Researcher: The target is Inclusion body protein, with this sequence: MSRVTDILVSIDTETILKNYPNVSKNPAAPTLIDVNHVYMVTNQNNVVSGQAGGELNLKAQVGDLIRWRETSLSQSFETAVVFYKFVGGQGNDLISTPTPRKAVACVAVPNTSNPSVPSCQKVDNYYWSSETLACGSVTYHFNFLIVDRSCQIVACCSWDPFITISN

The starting minibinder is: DNYDEKDIKYLEEYVETEVDKMAKETGSEEIEKSKEIAKKLLAKAKRSSGKEREEYIEDAINAIFEARREYRKLKRQ

Folding the sequences together gives this model.
């Protein structure tokens, strides 16, 4: 049973689409966005540096399971974000190949007549995961799609954060 | 239809403008090396197709991000 280190990745898709009017729609050649459009949040004990920023340096231990979950700042109403490729930089051999995963989650929602008594909905929860294998520094980039209300790809983008693995 | 040329041109322009600016502002030999690597890989991508082109583009992007990471590291000092 591995220790789990979760990262919520919130992406300001509205500002990206405004700042990059010629943004790529080619998944093989994403537009390289400034990291100030990405907010990576984790447990405060899992931060080397850059909490809530696009340059989060995640603090992990050997044997950890890292999970990334992406969302848009519009909470997938106007636009949604979908990770589609992880690319390792330095230290790529210090982690297993990150892969997309699906698991059923029980999502608590409020009852409209009695909000203090929530109900549960079983939904598919999608995330990317990787196992840490050895100590060192890891650099990487994630490629993501921006998808509109009609499920059409309107952008392919990428940005580049960090992981530091210790014992 | 086929937008690969436009997308590769964007990356070439990014290297010649943004990465070049990073190199000049910092005087970093590491950023200059990454710039040259990215230029060579994009040139190879232009002469390639299919999976091989995609791999050259991905390697070029990786070199560009190495330059960006080094730049941000130096600006924090």
């Amino acid at each position: 049973m591995s220790r789990v280190t979760d990262i919520l990745v919130s992406i300001d898709t509205e500002t990206i689409l405004k700042n990059y009017p010629n943004v790529s729609k080619n998944p093989a050649a994403p537009t390289l966005i400034d990291v100030n459009h990405v907010y990576m949040v984790t447990n405060q004990n899992n931060v080397v540096s850059g909490q809530a920023g696009g340059e989060l340096n995640l603090k992990a231990q050997v044997g950890d399971l890292i999970r990334w979950r992406e969302t848009s700042l519009s909470q997938s109403f106007e636009t949604a974000v979908v990770f589609y490729k992880f690319v390792g930089g330095q230290g790529n051999d210090l982690i297993s190949t990150p892969t997309p995963r699906k698991a059923v989650a029980c999502v608590a929602v409020p009852n409209t007549s009695n909000p203090s008594v929530p109900s549960c909905q079983k939904v598919d929860n999608y995330y990317w995961s990787s196992e840490t294998l050895a100590c060192g520094s890891v650099t990487y980039h994630f490629n993501f799609l921006i998808v509109d209300r009609s499920c059409q790809i309107v952008a392919c983008c990428s940005w580049d954060p960090f992981i530091t693995i210790s014992n | 239809d086929n937008y690969d040329e436009k997308d590769i041109k964007y990356l070439e322009e990014y290297v010649e403008t943004e990465v070049d600016k990073m190199a000049k502002e910092t005087g970093s030999e590491e950023i200059e090396k990454s710039k040259e690597i990215a230029k060579k890989l994009l040139a190879k991508a232009k002469r390639s197709s299919g999976k091989e082109r995609e791999e050259y583009i991905e390697d070029a992007i990786n070199a560009i991000f190495e330059a960006r990471r080094e730049y941000r590291k130096l600006k924090r000092q």

Modeller: All structures and binding effects here are computed rather than measured, with a model scoring each interface.

Researcher: The first candidate carries the binder mutations N62Y+R72L. How does it fare?

Modeller: It is far inferior by the score, so the starting design remains the reference. In that design, binder N62 hydrogen-bonds to the backbone of target G88, and binder R72 forms salt bridges with target E55 and D160. Leucine cannot pair with those acids, and tyrosine may be too bulky at 62. Both explanations are inferences, since the candidate cannot be placed reliably on the target.

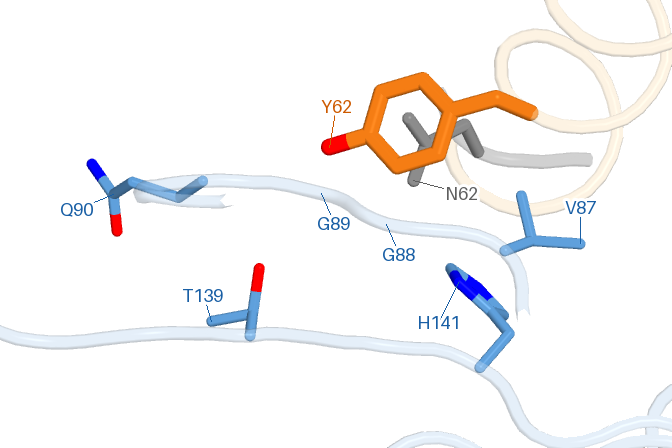
N62Y near target G88, Q90 and H141, with the old side chain in gray, the new one in orange and target residues in blue. These views use one predicted model apiece and draw its polar contacts as dashes; the discussion ignores those that don't recur across predictions.

Researcher: What about Y3E+E58D?

Modeller: The pair is predicted to be helpful and becomes the reference. Binder Y3 has no stable contact, while E3 just grazes target N26. On helix 3, the shorter D58 still rests against target V87 and adds a salt bridge to target K85. Elsewhere, binder Y14 gains contact with target L32, and binder R72 loses a hydrogen bond to the target D160 backbone. The new charge pair may explain the gain, though this candidate does not separate the mutations.

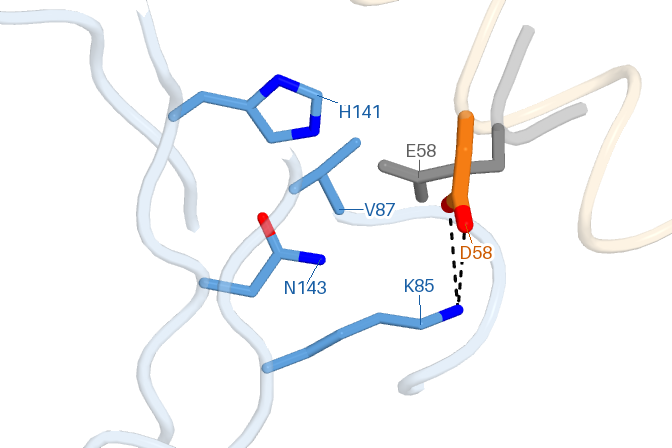
E58D beside target K85 and V87.

Researcher: How does Y10F+I61M compare with that?

Modeller: It is inferior by the score and is dropped. Without its hydroxyl, binder residue 10 leaves target T31 and only brushes target N22. Methionine at 61 keeps isoleucine's contacts with target P30 and H141 but misses L32, so a flexible chain may fill this spot less well than a branched one. Binder R69 also loses its hydrogen bond to target T139.

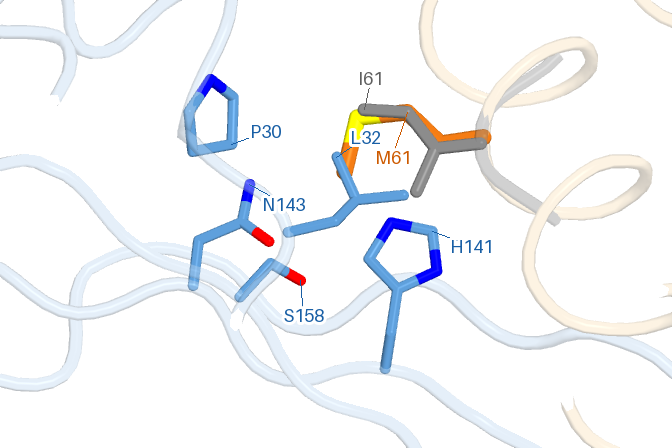
I61M among target P30, L32 and H141.

Researcher: And L11F alone?

Modeller: This candidate is superior by the score, and F11 is carried forward. Leucine at this helix 1 position touches target L32, whereas phenylalanine lies across A29, P30 and L32. The broad ring probably covers this nonpolar stretch of target loop better, enough to outweigh the lost hydrogen bond between binder D4 and target N26.

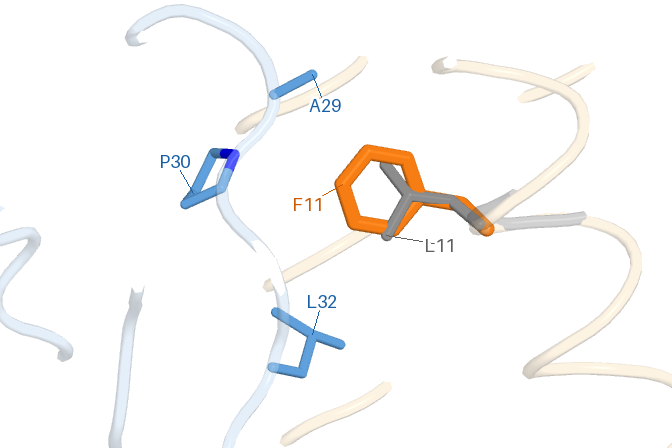
L11F against target A29, P30 and L32.

Researcher: What happens with D7T+F11L?

Modeller: It is predicted to be very harmful, so the reference stands. Threonine at 7 keeps contact with target A29 but gives up aspartate's hydrogen bond and packing with target N26. The restored leucine hardly reaches target L32, and binder E54 comes away from target A28. This fits the value of a ring at 11, although D7T may add to the damage.

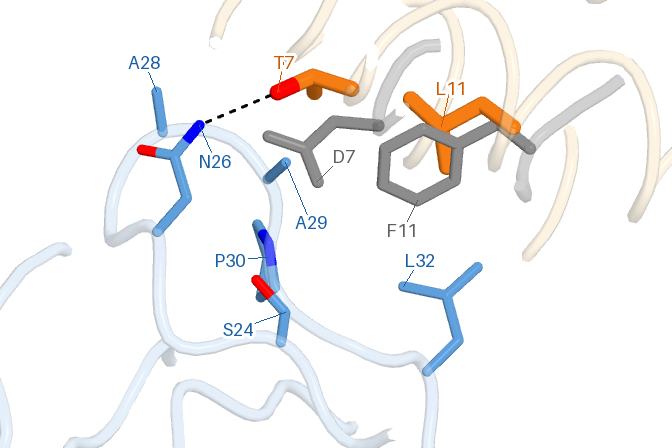
D7T+F11L along target N26, A29, P30 and L32.

Researcher: What does the charge reversal E66K do?

Modeller: It is predicted to be harmless but no help, and E66 stays. The glutamate lies against target Q90 and hydrogen-bonds to it, while lysine finds no lasting partner. That contact therefore seems to contribute little.

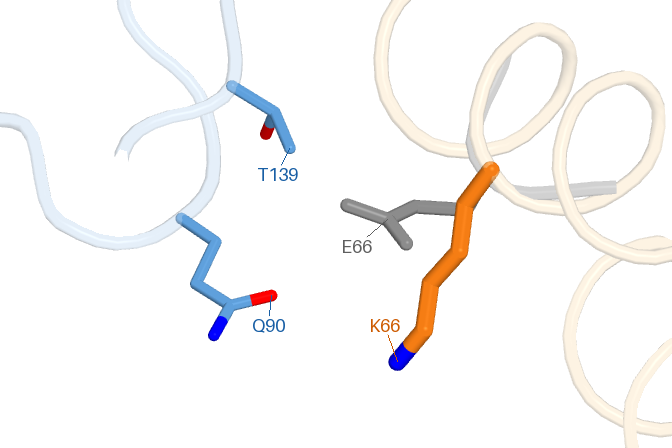
E66K near target Q90 and T139.

Researcher: And D4L, near the start of helix 1?

Modeller: The score is essentially unchanged, and the reference keeps D4. Aspartate and leucine both merely skim target N26, which probably explains why exchanging a charge for a hydrophobic group matters so little here.

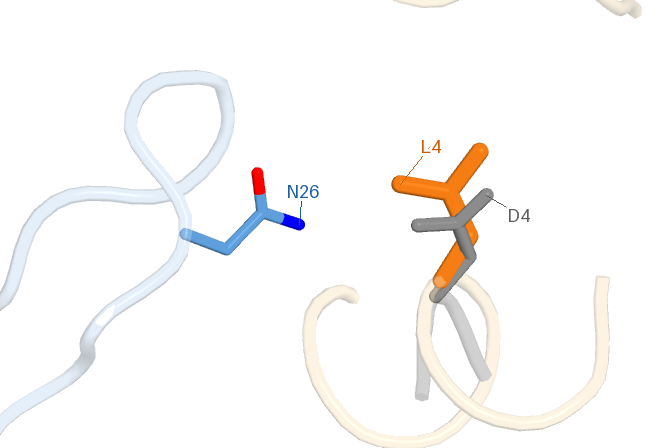
D4L beside target N26.

Researcher: How about D4H+D58Y?

Modeller: By the score it is far inferior, and neither mutation is kept. Histidine at 4 stays at the fringe of target N26. Tyrosine at 58 contacts target A28, K85 and V87 and hydrogen-bonds to the target P27 backbone, but it forfeits the salt bridge to K85. Since position 4 tolerates leucine, I suspect the lost charge or added bulk at 58. Extra contacts need not make a better interface.

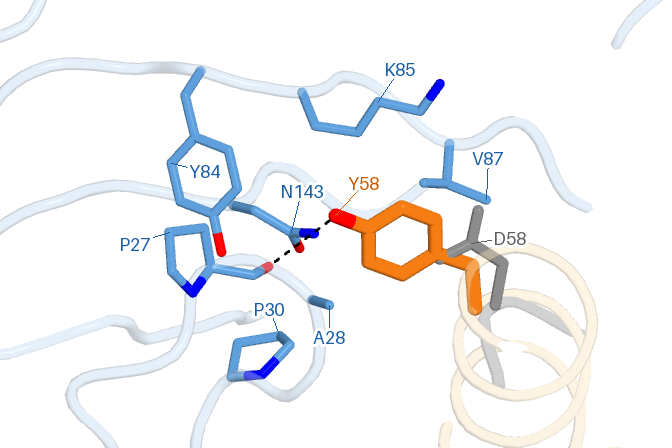
D58Y among target P27, A28, K85 and V87.

Researcher: What is the prediction for F65L+E66A?

Modeller: The pair is predicted to be harmful and is set aside. Binder F65, on helix 3, sits against target L32, H141, S158, W159 and D160, and leucine retains only H141 and D160. Alanine at 66 loses target Q90, but so does lysine at no apparent cost. That points to the missing ring as the likelier cause.

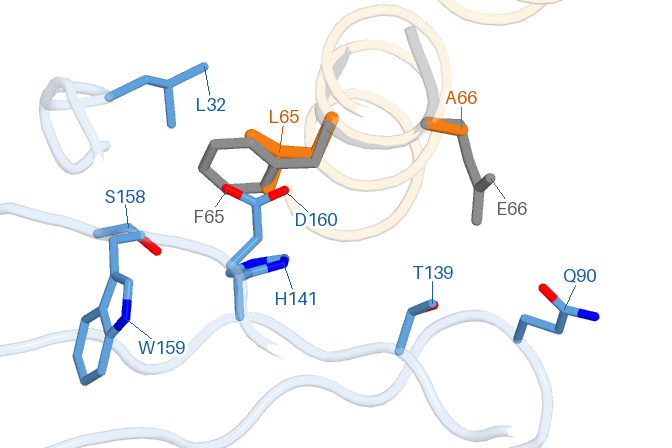
F65L+E66A with target L32, Q90, H141, W159 and D160.

Researcher: Where does D7S+F11Q land?

Modeller: It is inferior to the reference by the score, so D7 and F11 remain. Serine trades the hydrogen bond to target N26 for one to the target A28 backbone. Glutamine bonds to the backbone of target P30 but loses the ring's packing. Elsewhere, binder E3 and R68 gain hydrogen bonds, while binder Y10, E54 and E66 lose contacts. The new polar bonds apparently do not make up for lost nonpolar coverage.

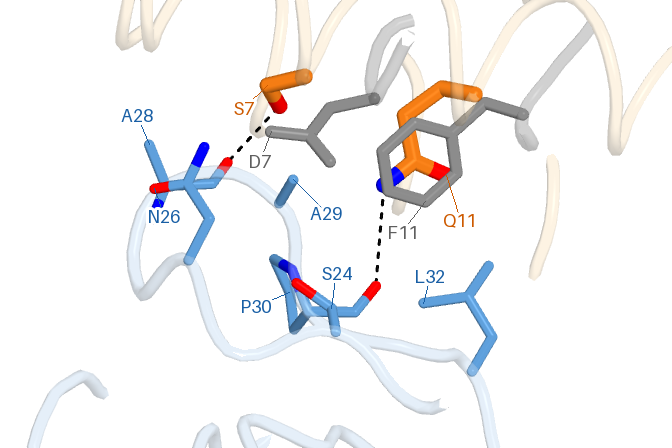
D7S+F11Q along target N26, A28, P30 and L32.

Researcher: And D58A+R72E?

Modeller: That combination is predicted to be very harmful and is discarded. It yields no trustworthy bound structure, so I can reason only from the reference. Alanine removes the acid that pairs with target K85. Glutamate replaces an arginine that touches target V35 and bridges to target E55 and D160, and those acids would probably repel it.

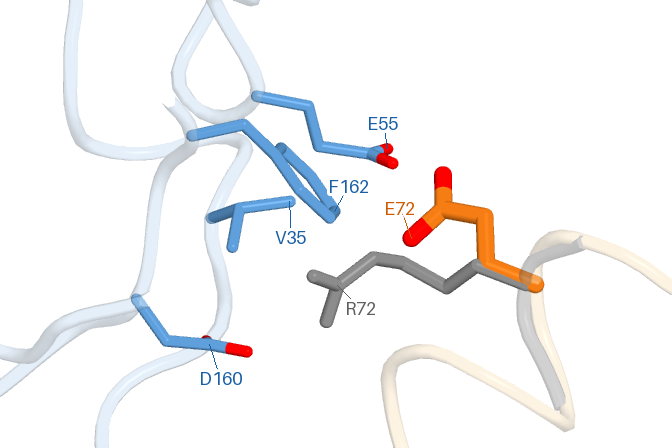
R72E, laid onto the reference's pose, near target V35, E55 and D160.

Researcher: Y10F+D58E is chemically conservative. How does it do?

Modeller: It comes out far inferior by the score, leaving the reference in place. Binder Y10 touches target T31 and hydrogen-bonds to the target L32 backbone, and phenylalanine does neither. Glutamate at 58 keeps both the salt bridge to target K85 and the contact with V87, so its own contacts do not explain the drop. Binder F11, E54 and E66 lose packing against target P30, A28 and Q90 respectively, suggesting that either mutation could be shifting how the binder sits.

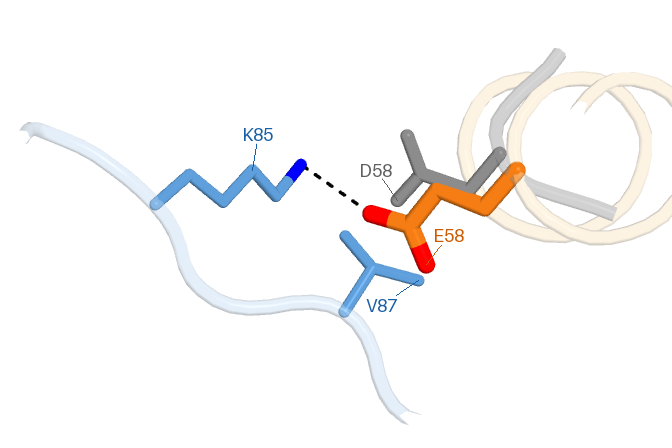
D58E beside target K85 and V87.

Researcher: What about I61V+F65I, both on helix 3?

Modeller: These are predicted to be very harmful together and are not kept. Valine at 61 holds only target H141, losing P30 and L32. Isoleucine at 65 loses target L32, S158 and W159. Binder R68 picks up target L32, but binder Y10, F11 and E54 all shed contacts with the same loop. Hydrophobic character alone seems insufficient when the side chains are too small to span this surface.

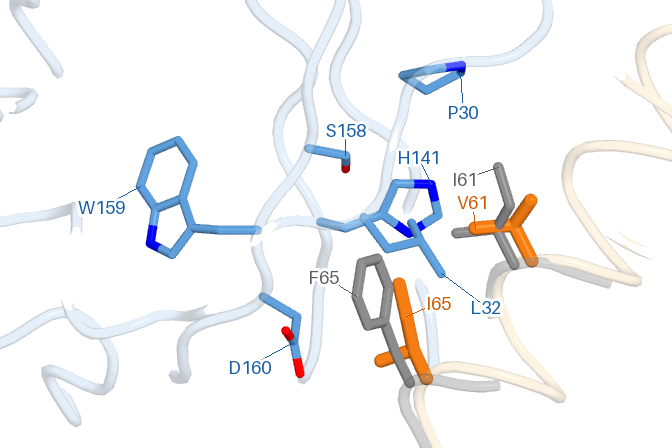
I61V+F65I facing target P30, L32, H141 and W159.

Researcher: How does D7A+N62S turn out?

Modeller: It is superior by the score and takes over as the reference. Alanine at 7 gives up target N26 and nestles against target A28 and A29. Serine at 62 loses asparagine's hydrogen bonds to target H141 and the G88 backbone, leaving only glancing contact. Meanwhile, binder E3 gains packing and a backbone hydrogen bond with target N26, and binder D58 settles against target K85. Binder Y10 loses its contacts, and binder F11 leaves target P30. Smaller side chains may allow a better seating, but the contacts do not clearly explain the gain, and neither mutation can take sole credit.

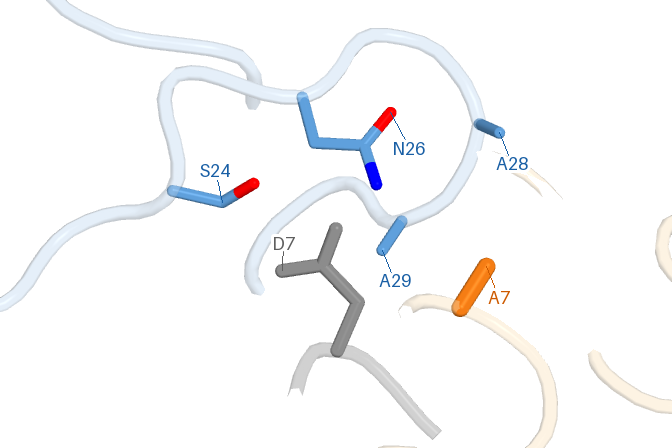
D7A near target N26, A28 and A29.

Researcher: What comes of A7E+F65E?

Modeller: The candidate is far inferior by the score and is rejected. No dependable binding arrangement emerges. Glutamate at 65 would remove the ring's broad packing and put a negative charge beside target D160. At 7, it would bring a long, charged chain to where alanine meets target A28 and A29. Either could contribute.

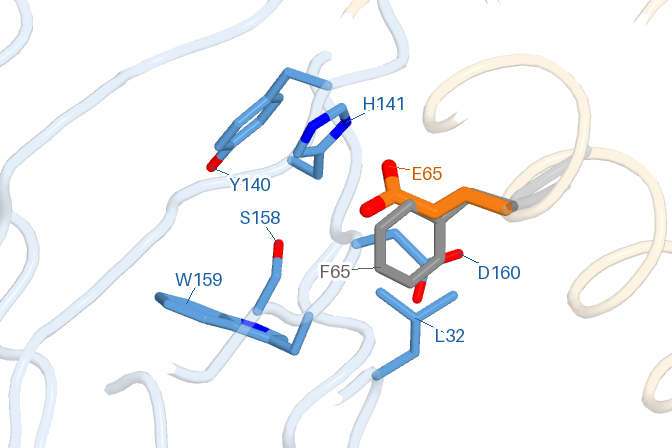
F65E, laid onto the reference's pose, among target L32, H141, W159 and D160.

Researcher: And F11Y+I64L?

Modeller: The pair is predicted to be harmless, with no gain, so the reference is unchanged. Tyrosine keeps target A29 and adds a hydrogen bond to the target P30 backbone, but no longer rests on L32. Leucine at 64 touches target L32 just as isoleucine does, and binder E66 loses a hydrogen bond to target T139. Keeping a ring at 11 and a similarly sized aliphatic chain at 64 appears to be enough.

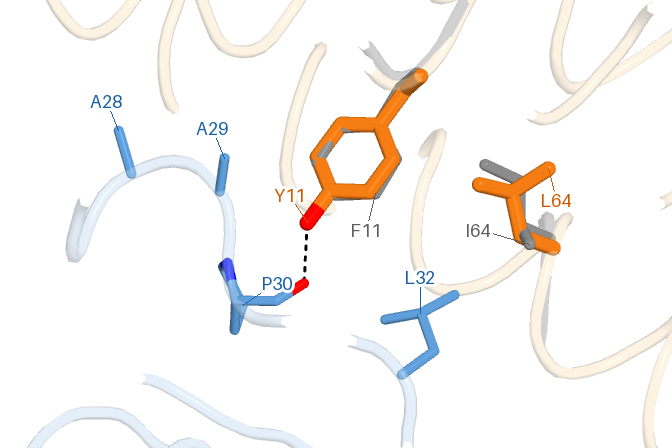
F11Y+I64L around target A29, P30 and L32.

Researcher: What does E3Y, restoring the starting residue, do?

Modeller: It is about level with the reference by the score, and E3 stays. Both residues lie against target N26 and make a backbone hydrogen bond to it, which needs no particular side chain. Tyrosine exchanges glutamate's additional hydrogen bond for contact with target P27. This suggests that E58D drives the earlier gain from Y3E+E58D, although the surrounding binder now differs.

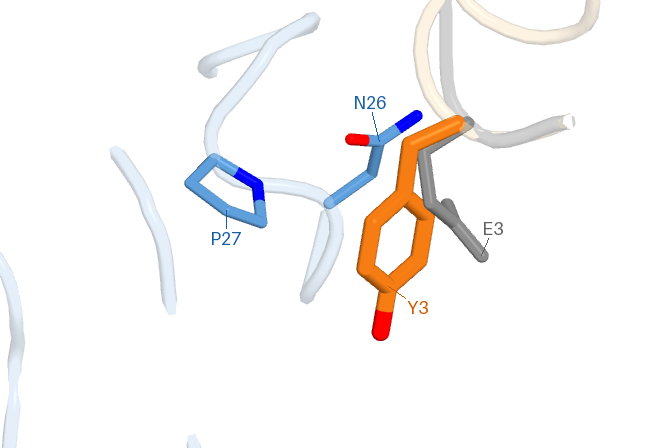
E3Y beside target N26 and P27.

Researcher: How about D4P+A7M?

Modeller: It is predicted to be harmful and is not adopted. Binder D4 only grazes target A28, and proline makes no steady contact. Methionine at 7 keeps target A28 and A29 and extends to N26, while binder E3 loses its packing and backbone hydrogen bond there. Binder D58 also loses packing against target K85. Methionine may crowd E3 out, or proline may alter the start of the helix.

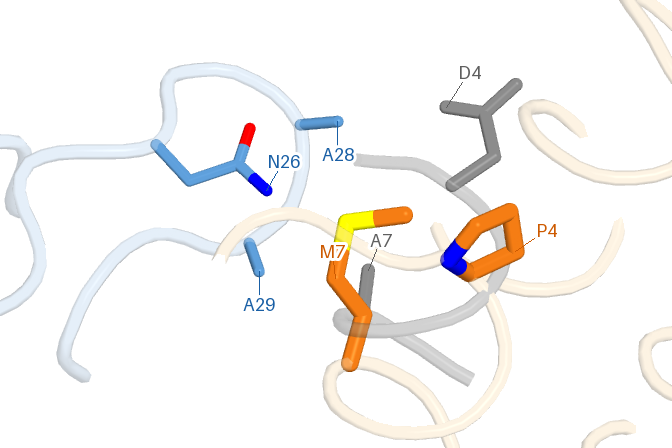
D4P+A7M near target N26, A28 and A29.

Researcher: Which design is best overall?

Modeller: The one carrying Y3E+D7A+L11F+E58D+N62S. It is far superior to the start by the score, and its interface is predicted with confidence.

Its sequence is: DNEDEKAIKYFEEYVETEVDKMAKETGSEEIEKSKEIAKKLLAKAKRSSGKEREEYIDDAISAIFEARREYRKLKRQ

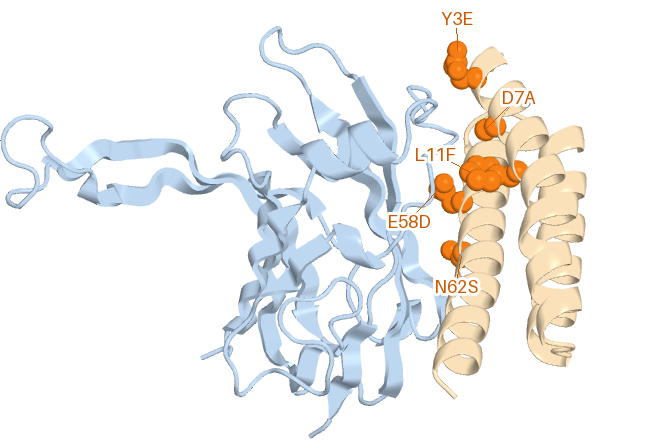
The final complex, with the target in pale blue, the binder in pale orange and side chains that differ from the start as orange spheres.

Researcher: So what does this target want from a binder?

Modeller: The predictions favor a well-filled hydrophobic center around target L32 and H141. An aromatic ring at binder position 11 has the clearest support, since L11F helps on its own. Binder I61 and F65 also appear important, though that evidence comes from paired mutations, and binder Y14 and I64 add further cover over target L32.

Around that center, they favor complementary charges: aspartate at binder 58 for target K85, and arginine at binder 72 for target E55 and D160. Binder R69 and R76 also pair with that acidic patch, but are never varied. Alanine at binder 7 and serine at 62 are favored together, while positions 3, 4 and 66 tolerate the single mutations tried.

The predictions argue against shrinking the binder's central side chains, trading ring packing for polar bonds, or placing acids opposite target D160. Y10F, D4P+A7M and replacements of D58 also deserve caution, since every candidate carrying them is inferior by the score.